The target is alpha-ribazole phosphatase from Saccharophagus degradans.

Target sequence: MLYFIRHTQIKLTEGTCYGRLDIPLAGSYFEERALVKARLARLLGDTPAEQIEFHTSPLGRCEALAQYLAVGEAISADDRLLEMNFGDWEGKSWAEIPVAEVDAWAKDTAHYVVPNGESYRDVESRCANFLLELASDKTHVIVTHAGVIKACIKLIKKQSLKQVLKMHIGFGEIISL

Starting minibinder sequence: MSPLSKEAVKEAKEYLRTVFEDPESYANSLKILDRVFKEDPNLTAEEALKKFRARWARETVQG

Here is the predicted structure of the unmutated complex.
């Protein structure tokens, strides 16, 4: 079983582009993490702890939640679980980014490489590598970002990019695959 | 809807057709644009497209 978990709400000025920026958690974190833990416990049921492996994006918003959920068990931080690198766009308002660049990205989201960043195909490639290395006889709990979860759904369920990009994945949502 | 609002909606839709050439992608873009105009019906096309880009990015790729 694979359980993908999006980090909880963040403290962010609305309309800011981010991916690799280490954005702090919102004040609702303590309430949200408790709800995630309760839902994860129901999904895991009686699964023995030695059968469960915890993986996280190394960004603080993911790592904090993973540490809380693992309850002292070992956690693997993995750079392949980082959100899309938005490069030169990071920290800018979407309104400040050149219209031509945003529209080129929207026109070909798969292959457009953000300046000093990555394309969505780059995200898919590192996610595919990560999935191939997972032990098939274990349950994996993976705390990461919406863009990564969509890439993993695309790869596992063999869906099109257009199908996954329009999915909504809420903060603290658990996707069972 | 006023004639000016109808003109803004038409202009914004025509522009998004040039960005989203794939029919499914264009249809999805129109759903987002409709929400932008529903929240603020008196936007110009330019204002609506600016709000559209931020919302589209949030809903599609950025978590």

None of these binders has been made or assayed; every structure and binding effect is a computed prediction.

The first step is V19T, in the binder's first helix, and predicted binding is reduced. Valine rests against target D103, whereas threonine only grazes D103, A106 and K107. The two are similar in shape, so trading a methyl for a hydroxyl probably weakens a small nonpolar contact. The starting design remains the incumbent, the best design so far.

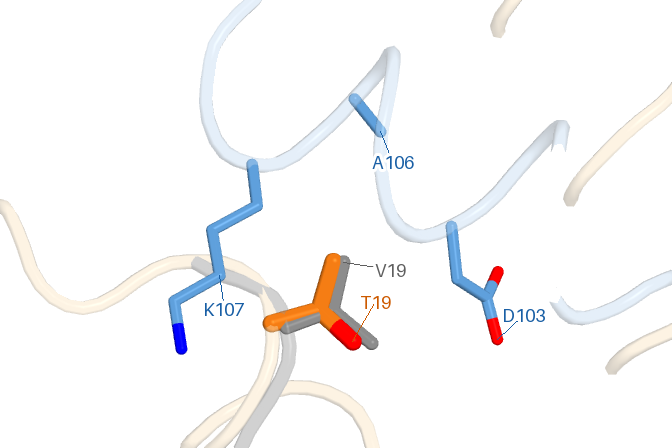
V19T beside target D103, A106 and K107, with the old side chain in gray, the new one in orange and target residues in blue. The close-ups each come from a single predicted structure, whose polar contacts are dashed; a bond that most other predictions lack is treated as absent in the text.

Next comes D22T, in the loop after that helix. The predicted effect is negative. Aspartate lies against target K162 and forms a salt bridge with it, which neutral threonine cannot do. Losing the charge pair is a plausible cause, though the variant's placement is too uncertain to read new contacts from.

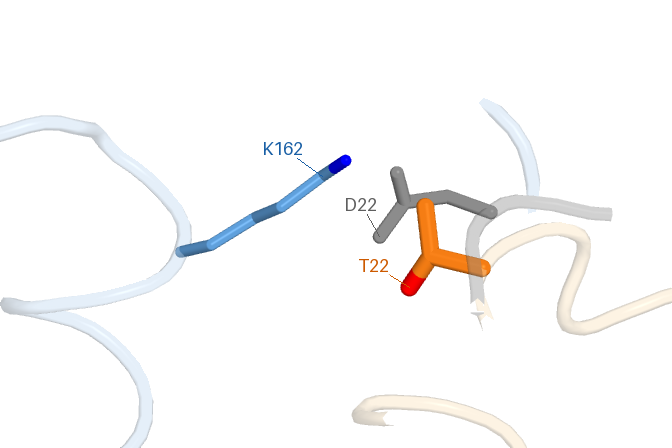
D22T with target K162.

With W56Y, in the third helix, predicted affinity increases. Tyrosine covers target W105 and A106 just as tryptophan does, and the binder's terminal G63 gains a backbone-to-backbone hydrogen bond with target A146. The smaller ring may let the end of the binder settle better, although the local contacts show no difference. W56Y joins the incumbent.

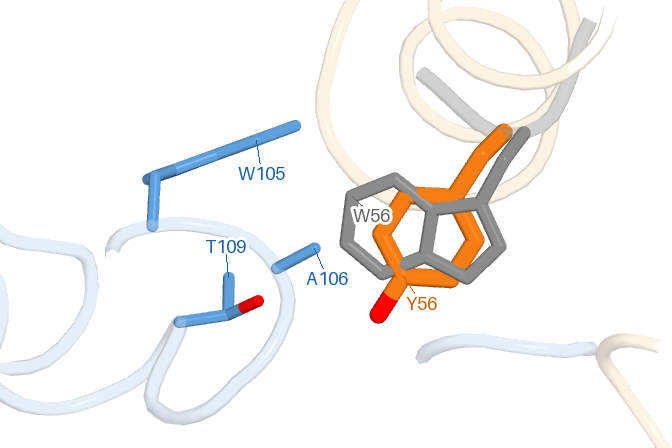
W56Y among target W105, A106 and T109.

The pair A54W/G63L changes the third helix and the tail, and lowers predicted binding. Tryptophan keeps alanine's contact with target W94 and adds E14 and G15. Leucine touches target Y18 and F86, but the backbone hydrogen bonds that glycine makes to target R6, H7, E83 and A146 are gone, as is the one from binder E59 to target K150. The new contacts seem a poor exchange for these bonds, but neither swap can be blamed alone.

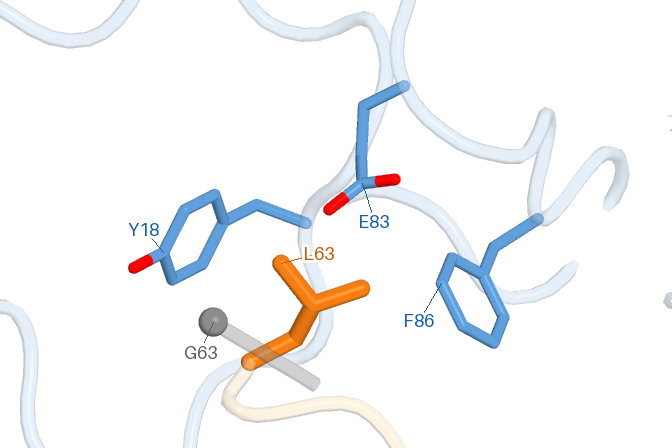
G63L near target Y18, E83 and F86, with the old binder laid onto the new pose.

For V19D, the predicted effect is negative. The binder shifts, and position 19 leaves target D103 to make a backbone hydrogen bond with target K166. Binder Y15 also loses D103, binder F20 loses target A106, and binder R53 ends up near the like charge of target K107. Repulsion between the new aspartate and D103 could drive this rearrangement.

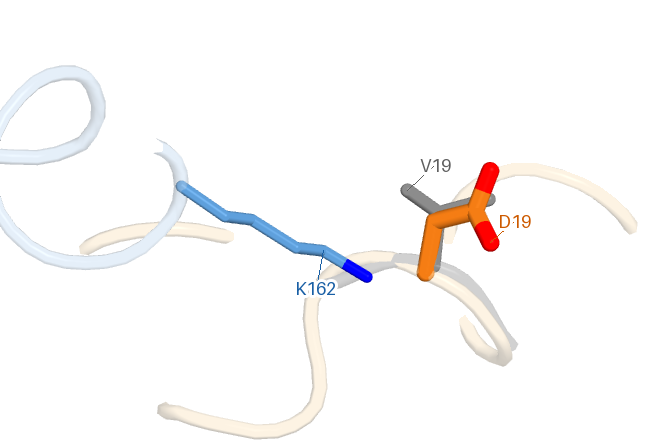
V19D and target K162, with the old binder laid onto the new pose.

Predicted affinity decreases sharply with T60W, late in the third helix. Threonine nestles against target L165 while its backbone hydrogen-bonds to target K150. The variant cannot be placed reliably, so we can only infer that an indole is too large for this spot.

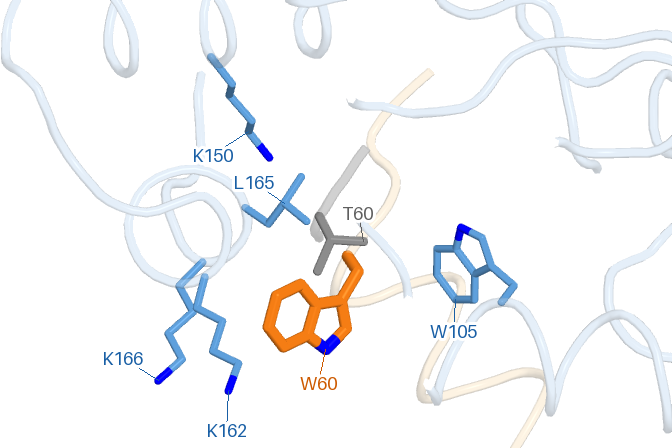
T60W amid target W105, K150, K162, L165 and K166.

The next step, E21D/S25M, alters the loop and the second helix, and predicted binding is improved. Aspartate preserves glutamate's salt bridge to target K107. Serine scarcely reaches target K162, whereas methionine lies against it; a lysine's long carbon stem can serve as a nonpolar surface. That contact is an appealing explanation, but the swaps are not tested separately. Both are carried forward.

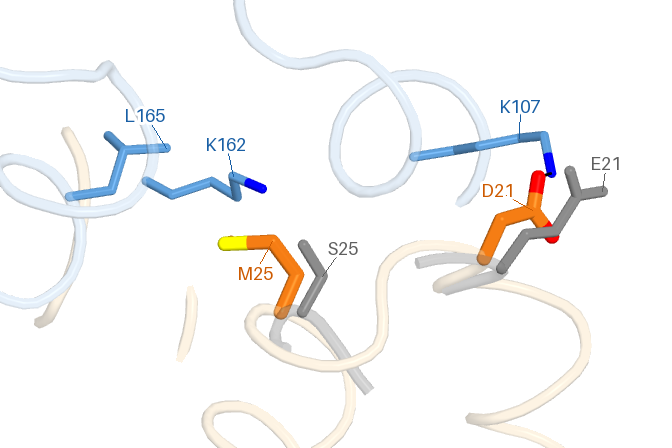
E21D/S25M with target K107, K162 and L165.

E59P, in the third helix, has a strongly negative predicted effect. In the incumbent, the backbone of E59 hydrogen-bonds to target K150; the variant has no dependable pose. Proline lacks an amide hydrogen and restricts the backbone, so it may distort the turn that leads into the binder's tail.

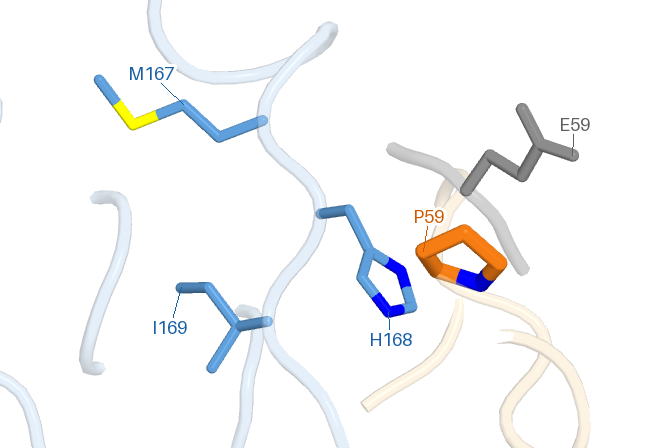
E59P near target M167, H168 and I169.

With Y56F, predicted binding is greatly reduced. The ring still meets target W105 and A106, and binder T60 and V61 gain contacts, but binder V19, N28 and A54 lose their respective target partners D103, K166 and W94. Only a hydroxyl has been removed. Since tryptophan also does less well here, tyrosine's particular size and polar tip may help seat the binder, though the ring's own contacts do not explain so large a drop.

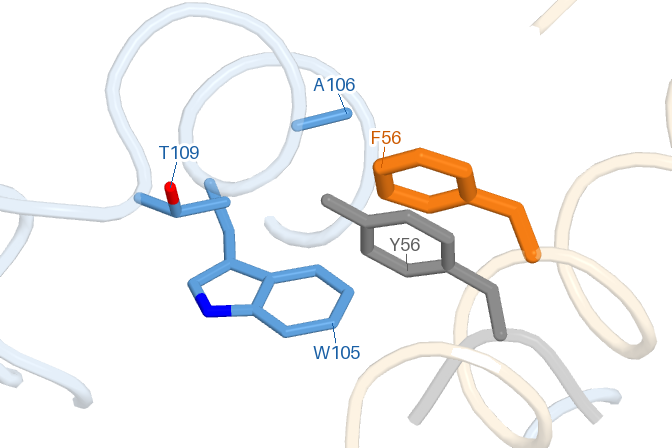
Y56F among target W105, A106 and T109.

Now take N28F, in the second helix: predicted affinity increases. Both asparagine and phenylalanine touch target K166, so the partner is the same and only the chemistry differs. A flat, nonpolar ring probably covers the lysine's stem better than a small amide does. The incumbent now carries F28 as well.

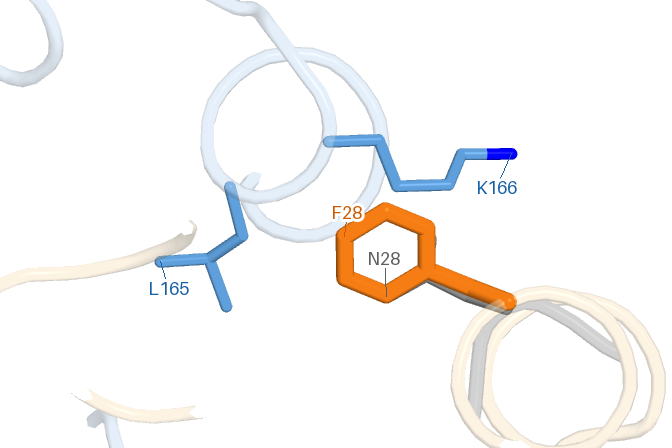
N28F beside target L165 and K166.

V61F, at the end of the third helix, reduces predicted binding. Valine sits among target M84, W105 and Y120, and phenylalanine extends this to F86, T109 and L165. However, neighboring binder Q62 loses its contacts with the side chains of target Y18 and F86, and its hydrogen bonding is rearranged. The larger ring appears to gain surface by displacing its neighbor, so a gain must be weighed against what moves nearby.

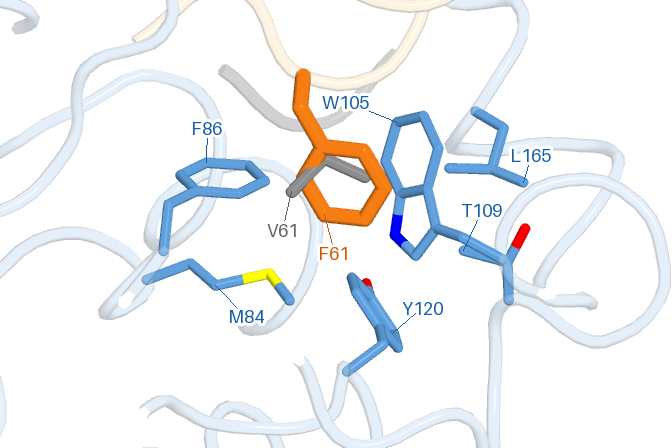
V61F surrounded by target M84, F86, W105, T109, Y120 and L165.

The swap F28E brings a large decrease in predicted affinity. One might expect glutamate to pair with target K166, but it touches the lysine without forming a salt bridge. Binder K50 loses target A95, and new hydrogen bonds from binder Y56 to target T109 and from binder Q62 to the target T16 backbone do not compensate. This supports the idea that position 28 uses the lysine as a nonpolar surface.

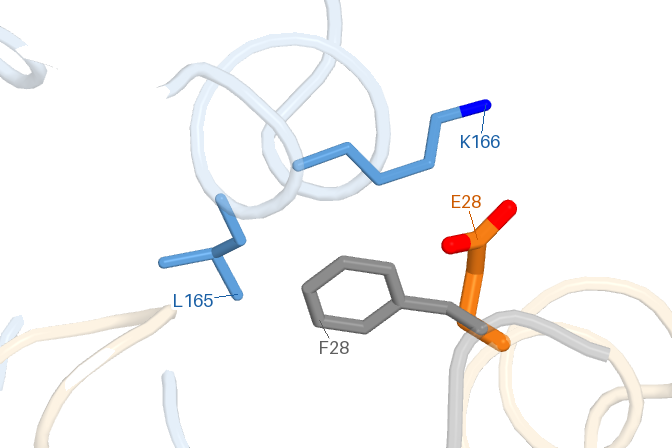
F28E beside target L165 and K166.

For R53V/A54Y, both in the third helix, the predicted effect is strongly negative. Arginine lies along target V99 and V102 and forms a salt bridge with D103. Valine keeps V102 and picks up W94, but gives up V99 and the charge pair. Tyrosine at 54 adds target E14 and G15 to alanine's contact with W94. The lost salt bridge is a natural suspect, yet both failed pairs involving position 54 put a large ring there, so the cause stays open.

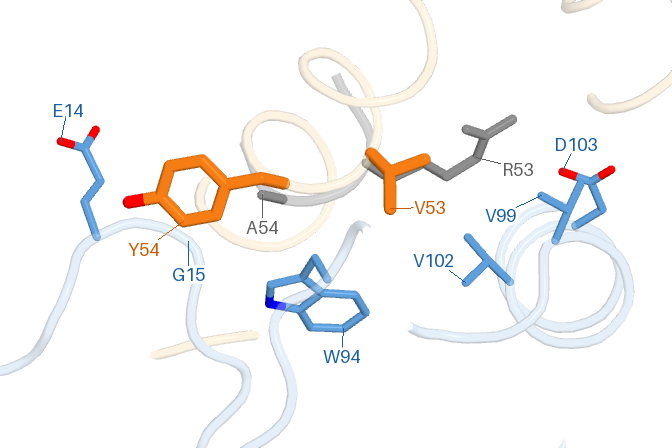
R53V/A54Y with target E14, G15, W94, V99, V102 and D103.

Predicted binding is reduced by G63K, at the binder's C-terminus. Lysine touches target H168 and makes a backbone hydrogen bond to K150, abandoning glycine's bonds to target R6, H7, E83 and A146. Binder V61 also slips off target M84 and Y120. Leucine loses the same hydrogen bonds in the earlier pair, which suggests that this site leaves little room for a side chain.

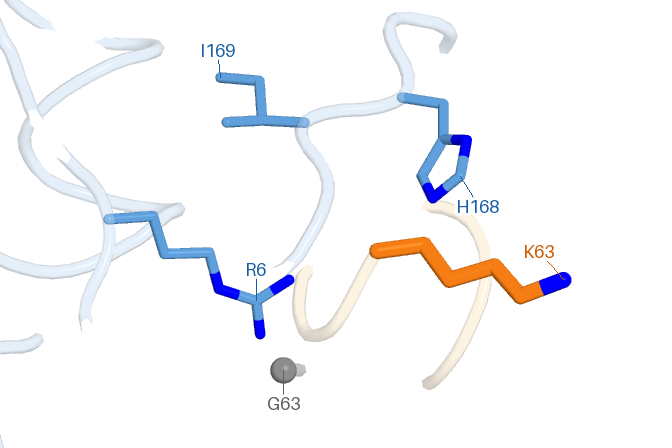
G63K near target R6, H168 and I169, with the old binder laid onto the new pose.

F28W has a negative predicted effect. Tryptophan still rests on target K166, while binder K50 loses target A95 and binder Q62 gains contacts at target T16 and C17. These distant changes hint that the bulkier ring nudges the whole binder, though they do not settle the cause. Being aromatic is apparently not enough at position 28.

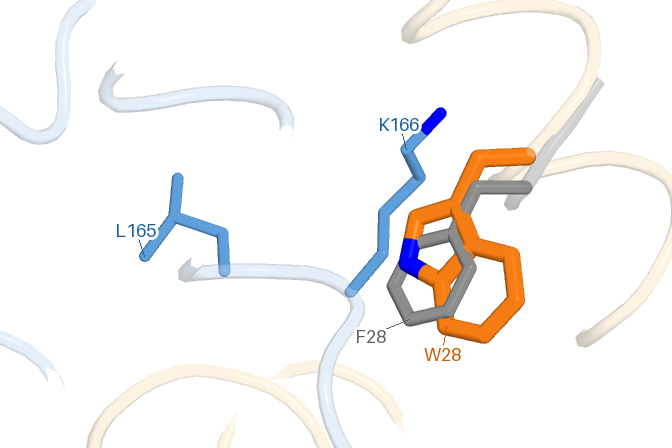
F28W beside target L165 and K166.

With E59V, predicted affinity decreases. The backbone hydrogen bond to target K150 survives, but binder V61 trades target M84 and Y120 for F86, and binder K50 loses target A95. Valine, like proline, is less suited to a helix than glutamate. Position 59 may therefore matter through the shape of the backbone, even without a side-chain contact.

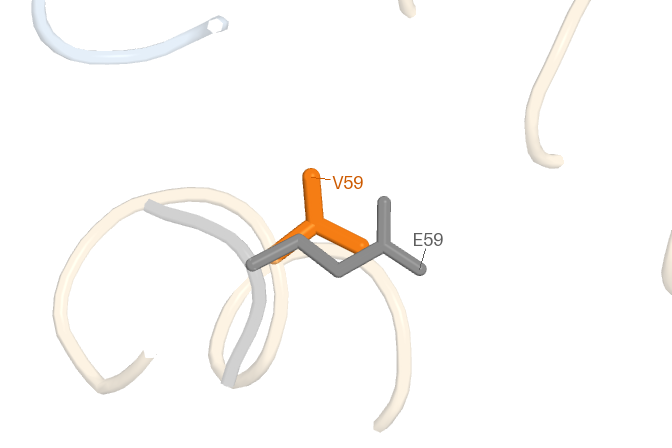
E59V, with no target residue close enough to be drawn.

After V19S, predicted binding is much reduced. Serine loses valine's contact with target D103 and only brushes K107, and binder K50 again leaves target A95. Threonine, aspartate and serine all do worse than valine, which points to a need for nonpolar bulk here. The incumbent stands.

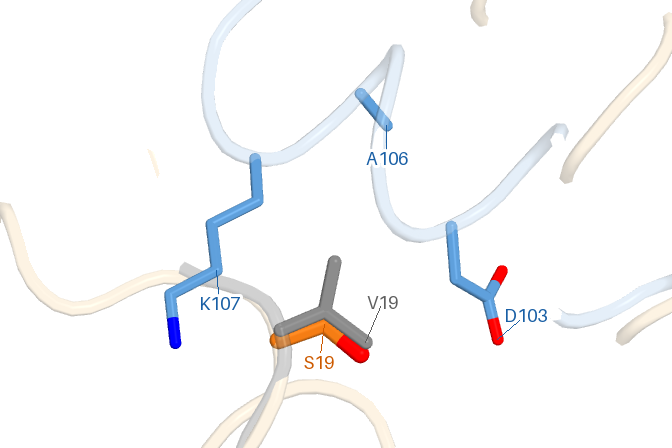
V19S beside target D103, A106 and K107.

The best design overall is E21D/S25M/N28F/W56Y. Its predicted binding is greatly improved over the start, and its interface is modelled with confidence.

Final sequence: MSPLSKEAVKEAKEYLRTVFDDPEMYAFSLKILDRVFKEDPNLTAEEALKKFRARYARETVQG

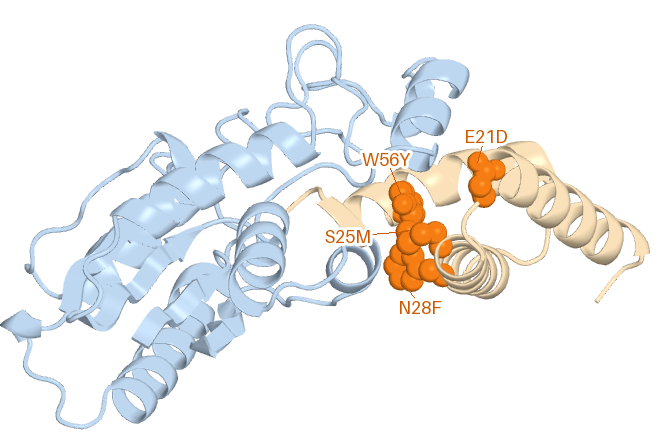
The final complex, with the target in pale blue, the binder in pale orange and the side chains that differ from the start as orange spheres.

For this target, the predictions favor a closely fitted third helix and tail. Binder Y56, which does better than tryptophan or phenylalanine, covers target W105 and A106, while A54 and A57 lie against target W94. Compact T60 meets target L165, and V61 fits among target M84, W105 and Y120. Helix-friendly E59 joins T60 in offering backbone hydrogen bonds to target K150. Binder Q62 hydrogen-bonds to target Y18 and W94, and G63 brings its bare backbone to target R6, H7, E83 and A146.

Elsewhere, the modelled interface combines charge pairs with nonpolar cover. Target D103 takes a salt bridge from binder R53, a hydrogen bond from Y15 and a nonpolar contact from V19. Acidic binder residues pair with the target's lysines, D21 with K107 and D22 and E24 with K162, while binder M25 and F28 rest against target K162 and K166.

The predictions argue against polar residues at binder position 19, removing the acid at 22, glutamate or tryptophan at 28, proline or valine at 59, large rings at 60 or 61, and a long side chain at 63. Large rings at 54 and the loss of R53 also look unfavorable, though they are seen only in combined swaps.